# Tuning a minibinder against biotin carboxyl carrier protein

The target was the biotin carboxyl carrier protein of acetyl-CoA carboxylase from Chlamydiota.

Target sequence: MDLKQIKELIAAMEKAGLKKMRLKEEKGFEIELERHFEHPHPPPRHEPHPHFVPSPTPPPPRHIPEEEKIEAPKEGDYVSSPMVGTYYASPSPDDPHYVKVGDEVEEDTVVCIIEAMKVMNEVKAGKKGKIAEVLLSNADPVEFGTHLFRIE

Starting binder: GPARAERLYRALYAGAAESPALSDADRRRAMFFIYRLYQNVFPVLADIIHEYIPDGAVAPLEFETERQVLTVRFRREGEDYVVLELRYRRLPPQ

Here is the predicted structure of the unmutated complex.
């Protein structure tokens, strides 16, 4: 491997918080990179996000038979799901939730994950404000446009 | 490039999601770790794999943070990857 590729891979490892990475091939190619960490890892802001390839499957309309009696909708802005999937408030069961009521958010603040089609999609607030209400719980199903959070 | 990174991501994601050896919690942890690797590592790593790992070759691949280890054995098949084995382990808090 040339030096440029090694430097790019080390930089990528740093962004991912990797301590060690190894790739081996039976015919003799092998690379093992190890980094030593002495300080806490503040999560860096994500660089420009990789986009997954647009899926040709738009969400089907989810029919809700009238339910309705209607609560008066609360005023303010909402963060809505961009896709059909499953809501998660944290990256893993052991991690704190991305946000809670009272937290200030900015446009690029990650507020939750929607798992769809085997892809974990980070959802950003998309606007600046304070979380007034968290409308869902872990493992709740969502559809395109489901309100996830109310922002004020 | 981005297409190779996405194919690598989907292969490893499926491998974790379908693994019978992982608890539900570890499966979710592995799938999210793979997503983070996709965001930050796979764009570089996938091109390195295609440059240095021959078509049809089997390659062990390991990623370790302070909190977790993901180990994958895969076979390169053209522009795709076949996951042969995937293991995930949490590391104890330091």

None of these binders was made or assayed; the structures and binding effects are all predictions.

## The paired strands and the adjoining loop

For L61E, F63V and E64W, the predicted change in binding was a large decrease. In the binder's first strand, L61 had rested on target L23 and F63 on target L18 and M21, while E64 paired its backbone with target K19 and K20. The candidate could not be placed reliably, but adding a charge and shrinking a ring probably spoiled that hydrophobic face.

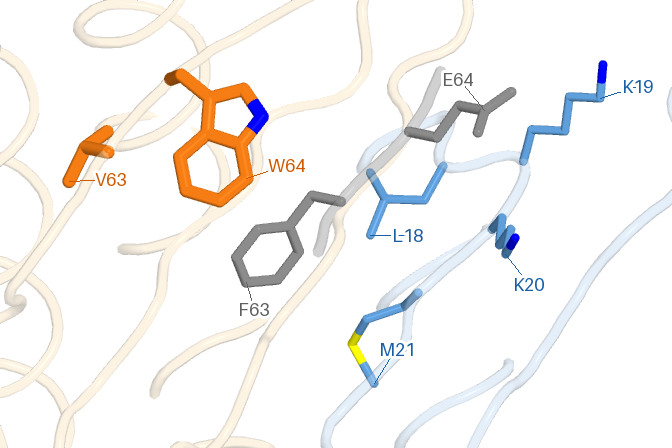
E64W and F63V on the parent's pose near target L18, K19, K20 and M21, with old side chains gray, new ones orange and target residues blue. In every panel, a dashed line is a polar contact in that particular model; only those that persist from model to model count as bonds in the text.

Introduced into the starting binder, R10V, L61Q and T65W were a severe setback for predicted binding. Binder R10 had only grazed target M117, whereas L61 and the loop residue T65 lay against target L23 and L18, respectively. No dependable pose emerged. A polar residue at 61 was again a suspect, as was the bulk of tryptophan at 65.

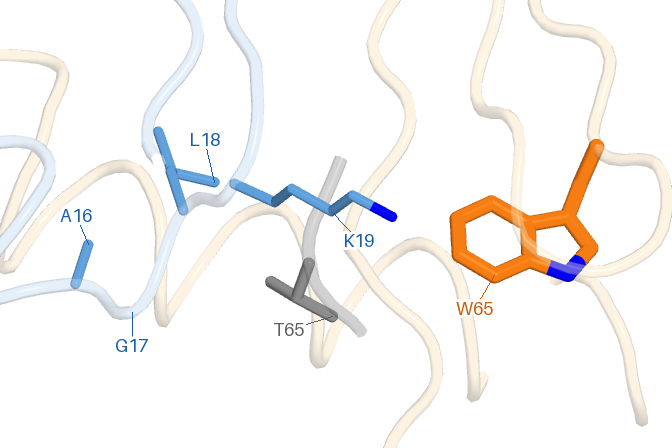
T65W on the parent's pose, beside target A16, G17, L18 and K19.

## The helices and the strand edge

Due to Y13R, A25R, R36W and E62Y, the modelled interaction was reinforced. The pose shifted, and position 13 in the binder's first helix traded target E115 and K118 for a salt bridge with target D94. In the second helix, R25 reached the backbone of target K118, and W36, replacing an arginine with no steady partner, lay on target A16 and hydrogen-bonded to its backbone. Tryptophan suits such a site, offering both a flat face and a donor.

On the strand, Y62 gave up a salt bridge to target R22 but kept the backbone pairing and lay along target K20 and R22. No single mutation could be credited, and all four passed into the parent sequence.

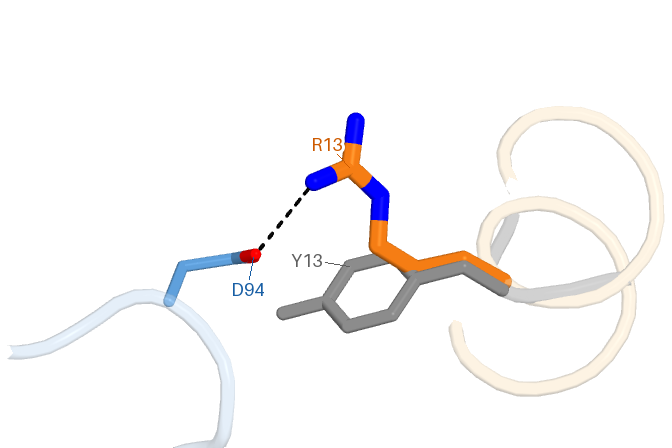
Y13R and target D94, with the old binder laid onto the new pose.

The predicted affinity of the Y52D, Y62R, E64L and T65A candidate seemed far lower than that of the parent sequence. Y52, at the end of the binder's second helix, had covered target M1, Q5 and F29 and hydrogen-bonded to Q5, a reach aspartate lacks. R62 would also face the positive target K20 and R22, and A65 would offer less to target L18. Without a trustworthy pose, these remained inferences.

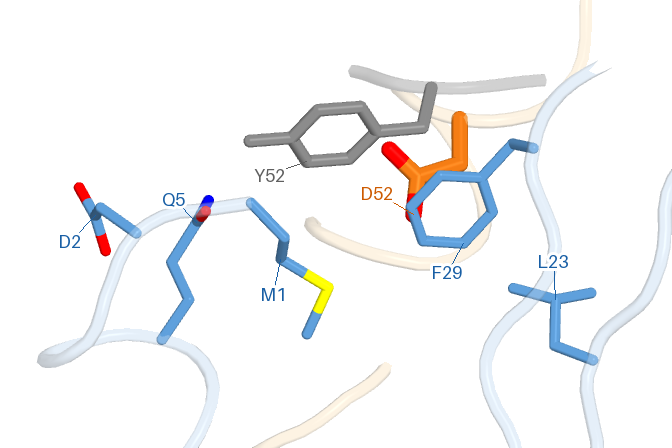
Y52D on the parent's pose, among target M1, Q5, L23 and F29.

Against the parent sequence, the computed outcome for R28F, R29V, F32A and A59K was a heavy loss. In the binder's second helix, R28 had touched target M120, R29 had paired with target E115, and F32 had sat on target Y88 and P91 to P93. Strand residue A59 had only brushed target L23 and K24. The candidate found no convincing pose, leaving the cause unresolved.

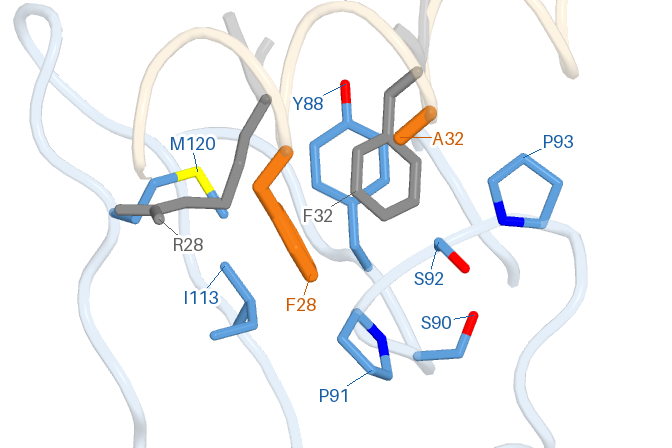
F32A and R28F with target Y88, P91, S92, P93 and M120.

For Y35V, Y62F and E66R, essentially no change in binding was predicted. In a shifted pose, helix position 35 moved from target P93 to target Y88, E115 and M120, while loop position 66 left target F37. Binder F62 kept the tyrosine's contacts with target K20 and R22, suggesting that the hydroxyl was dispensable. The parent sequence was retained.

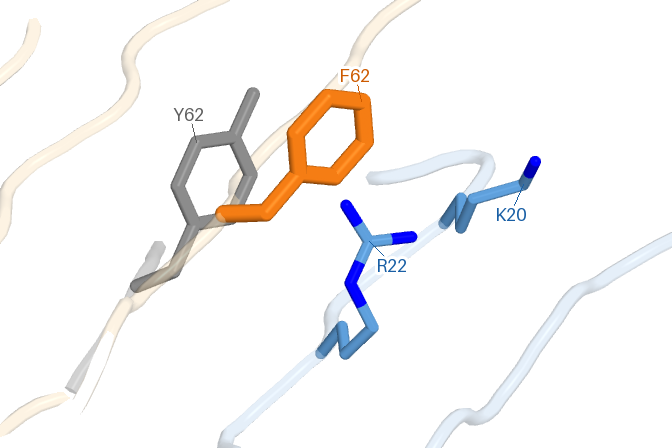
Y62F beside target K20 and R22.

Introduced together, E51H, P60Q and E64D were a major setback for modelled binding. Binder E51 had hydrogen-bonded from the helix to target Q5, while P60 and E64 paired with the target strand at K24 and at K19 and K20. Backbone bonds can survive substitution, but aspartate is a poor strand former and may have loosened them. The pose was too uncertain to tell.

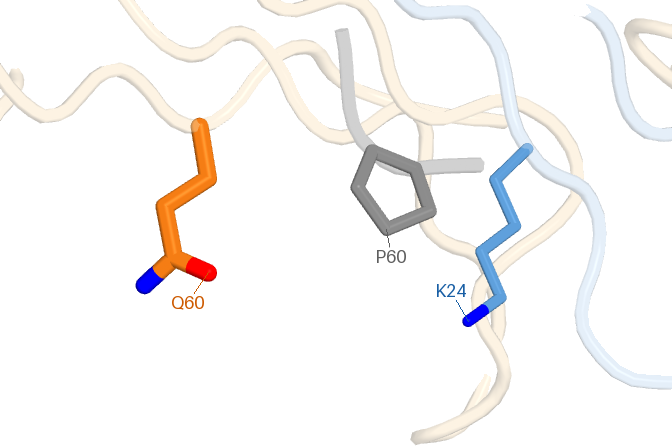
P60Q on the parent's pose, next to target K24.

Due to R29S, L37I, E64Y and E66M, the predicted interaction was undermined. Binder S29 lost the salt bridge to target E115, I37 drew back from target L18, and M66 scarcely reached target F37. Y64 preserved the backbone pairing and leaned on target K20, so the weakened helix and loop contacts offered the more visible explanation.

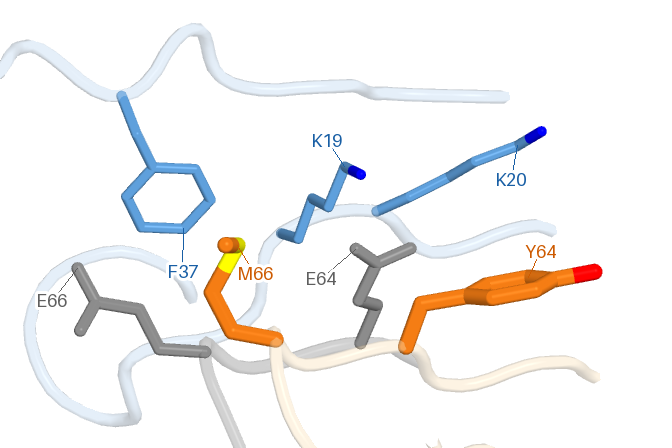
E64Y and E66M with target K19, K20 and F37.

With M31K, F32S, W36M and E64T, computed affinity appeared lower than the parent's. The binder shifted, and neither K31 nor S32 held a steady contact. M36 still touched target A16 but lacked tryptophan's hydrogen bond, and nearby binder N40 came off target K15, while T64 kept the strand paired. A looser hold around target A16 was plausible, though not isolated.

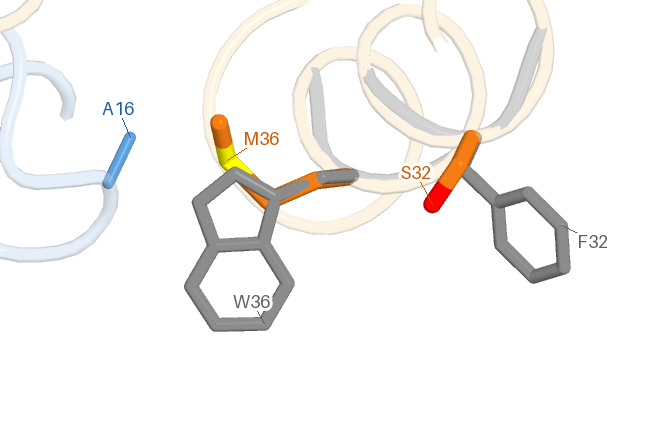
F32S and W36M with target A16, the old binder laid onto the new pose.

The predicted outcome for R25A, M31F and I53F, relative to the parent sequence, was a loss. Binder A25 gave up the hydrogen bond to target K118, while F31 found target S92. In the loop after the helix, F53 added target K24 to the isoleucine's partners, but binder I48 lost target F29 and binder A57 lost target E25. The larger ring may have displaced its neighbours.

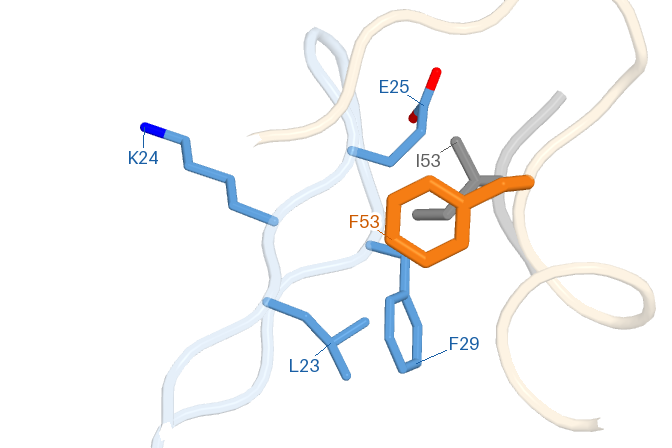
I53F among target L23, K24, E25 and F29.

## The start of the first strand

For V58E alone, the computed change in binding was negligible. Both valine and glutamate only skimmed target K24, E25 and E26, so there was apparently little to lose and no new charge pair to gain. The mutation was not kept.

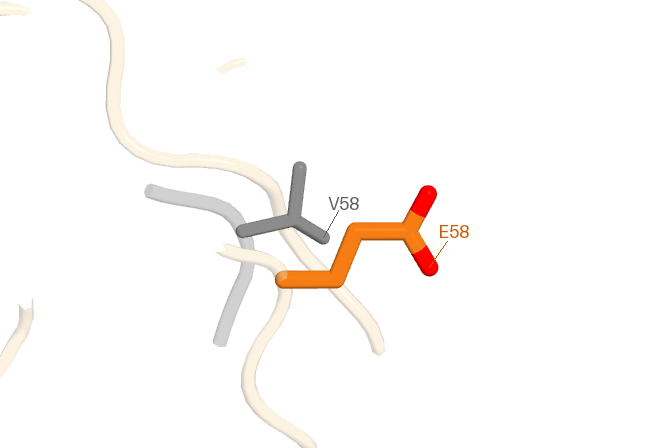
V58E, with no target residue close enough to be drawn.

Introduced on its own, P60E was an improvement for predicted binding. The glutamate kept the backbone bond to target K24 and added a salt bridge with target R22, while binder V58 gained a backbone bond to target E26. Removing proline probably let the strand pair further, and the acid suited this basic stretch of the target. Although binder I48 lost target F29 and binder I53 lost target E25, P60E joined the parent sequence.

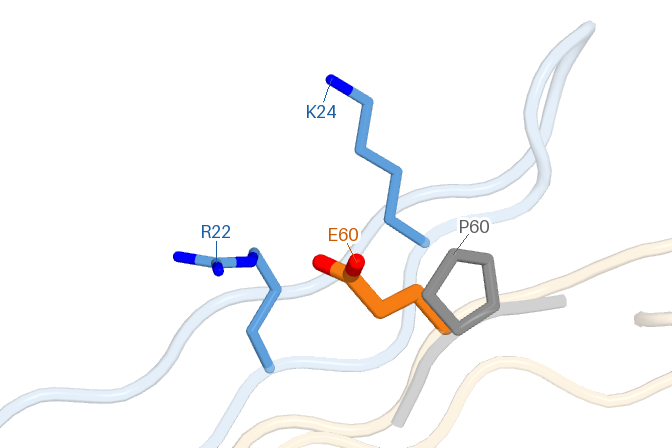
P60E beside target R22 and K24.

## The second helix and the loop beyond it

With F32Y, the modelled interaction was essentially undisturbed. Either ring lay against target Y88, S92, P93 and N138, and the added hydroxyl found no new partner. The parent sequence kept phenylalanine.

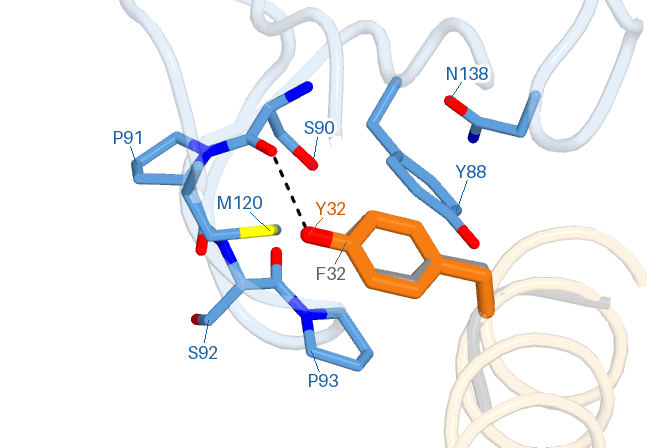
F32Y with target Y88, S92, P93 and N138.

The R13Q, R25N and F32D candidate seemingly had about the same predicted affinity as the parent sequence. Yet the pose shifted, binder Q13 lost the salt bridge to target D94, and D32 lost all the ring's packing. Binder R25 had by then been only grazing target T86. These contacts apparently contributed little in this parent, which stayed unchanged.

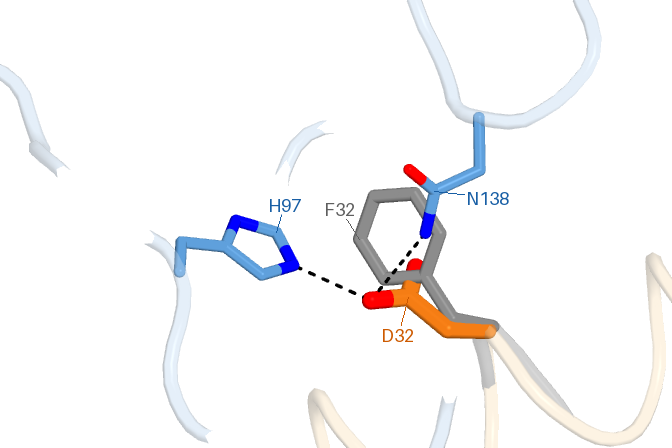
F32D with target H97 and N138, the old binder laid onto the new pose.

Compared with the parent sequence, the computed outcome for P54R, V58E and A59L was a wash. Binder R54 formed a salt bridge from the loop to target E25, but E58, though still backbone-paired, sat near the like charge of target E26. As the pose moved, L59 settled on target L23 while binder I53 and F74 left it. Gains and costs may have cancelled, and nothing was carried forward.

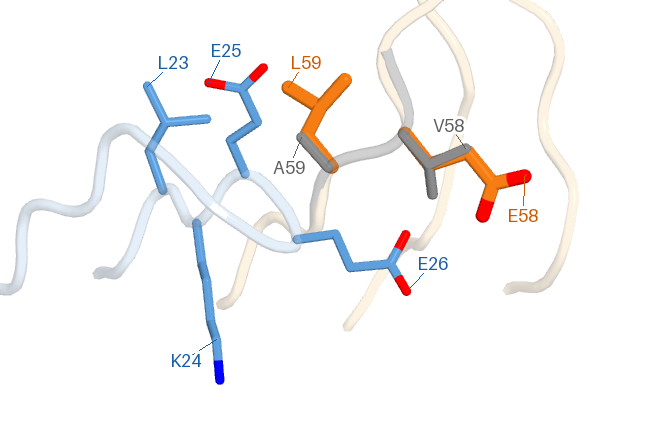
V58E and A59L along target L23 to E26, the old binder laid onto the new pose.

For I48F, A59R and F74I, the predicted change in binding was a steep decrease. Binder I48 had fitted against target M1 and L9, A59 against target E25, and F74, from the second strand, against target L23. No reliable pose remained. Enlarging one hydrophobic residue while shrinking another could have spoiled a close fit, though the arginine could also have contributed.

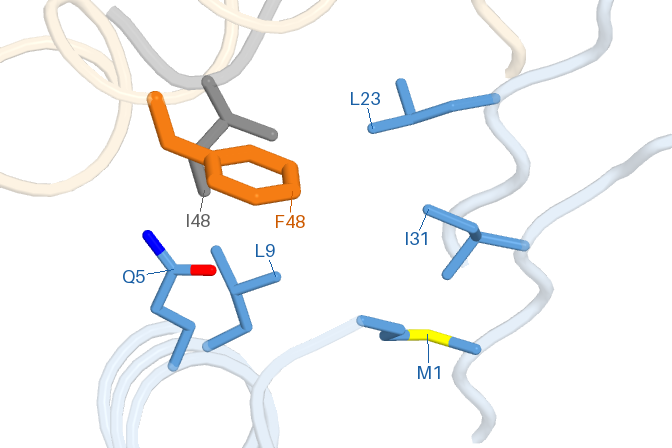
I48F among target M1, Q5, L9, L23 and I31.

Introduced into this binder, F32Q, V44D and L45V were a large setback for expected binding. Binder V44 had lain on target E8 and L9; the aspartate instead met target A12 and formed a salt bridge with target K15. In the shifted pose, binder F33 and L37 left target L18, W36 lost its hydrogen bond, and Q32 made only glancing contact. New packing, including V45 on target L9 and M21, did not compensate. A charge on the helix's hydrophobic face was the likeliest cause.

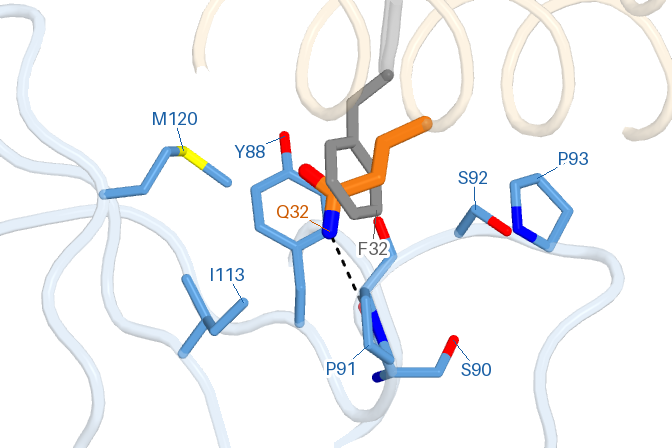
F32Q with target Y88, P91, I113 and M120.

Due to F32L, P54R and A57S, the predicted interaction was strengthened. The pose shifted, with binder L32 hardly reaching target P93 and binder V41 leaving target A12. R54 made a salt bridge and a backbone hydrogen bond to target E25, and also bonded to the backbone of target K27. S57 added a hydrogen bond to the same glutamate, and binder I53 regained contact with it. This polar network probably explained the gain, although no mutation was tested alone. All three were kept.

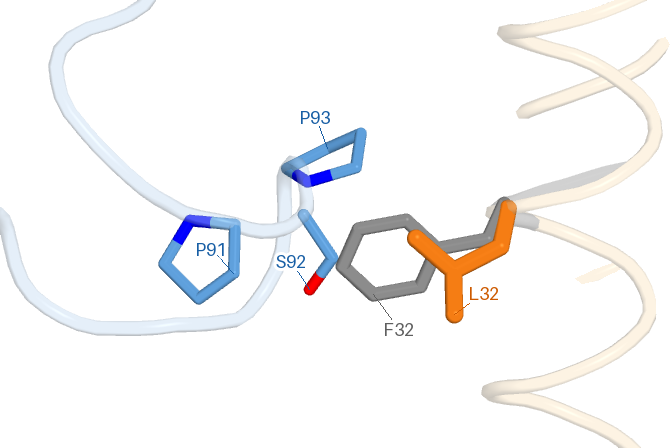
F32L near target P91, S92 and P93, the old binder laid onto the new pose.

## The interface as a whole

That candidate was the best overall, predicted to bind far better than the starting design. It carried Y13R, A25R, F32L, R36W, P54R, A57S, P60E and E62Y.

Final binder: GPARAERLYRALRAGAAESPALSDRDRRRAMLFIYWLYQNVFPVLADIIHEYIRDGSVAELYFETERQVLTVRFRREGEDYVVLELRYRRLPPQ

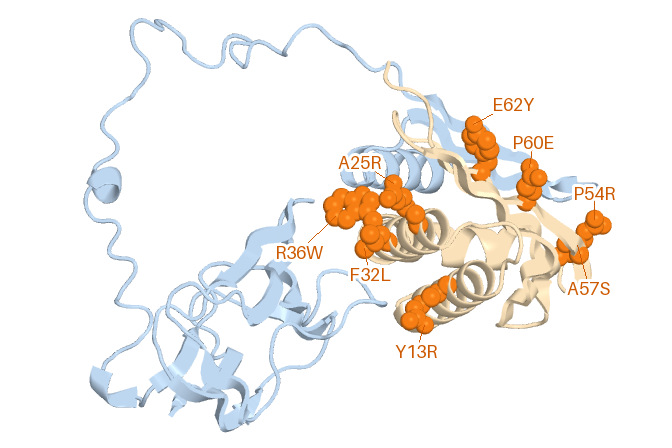
The final complex, with the target pale blue, the binder pale orange and side chains that differ from the start as orange spheres.

The predictions favored a hydrophobic face shared between the binder's helix and sheet: F33, L37 and F63 on target L18, V44 and I48 on target L9, and I49, I53, L61 and F74 on target L23. At its edges, aromatic residues able to hydrogen-bond fitted well, with W36 at target A16 and Y52 at target Q5.

They also favored a binder strand, from 58 to 64, paired along target K19 to E26, with an acid at 60 facing target R22 and a ring at 62 lying along target K20 and R22. Just before that strand, arginine at 54 and a small hydrogen-bond donor at 57 together suited target E25. Only the benefit of P60E was shown in isolation, and binder position 32 proved tolerant despite its extensive early packing.

The predictions disfavored candidates that put polar or charged residues at binder positions 44, 52 or 61, enlarged I48 or I53, shrank F63 or F74, or replaced E64. Each of those changes came with others, so they are cautions rather than rules. A new salt bridge was best sought where it left the hydrophobic face largely intact and the strands paired.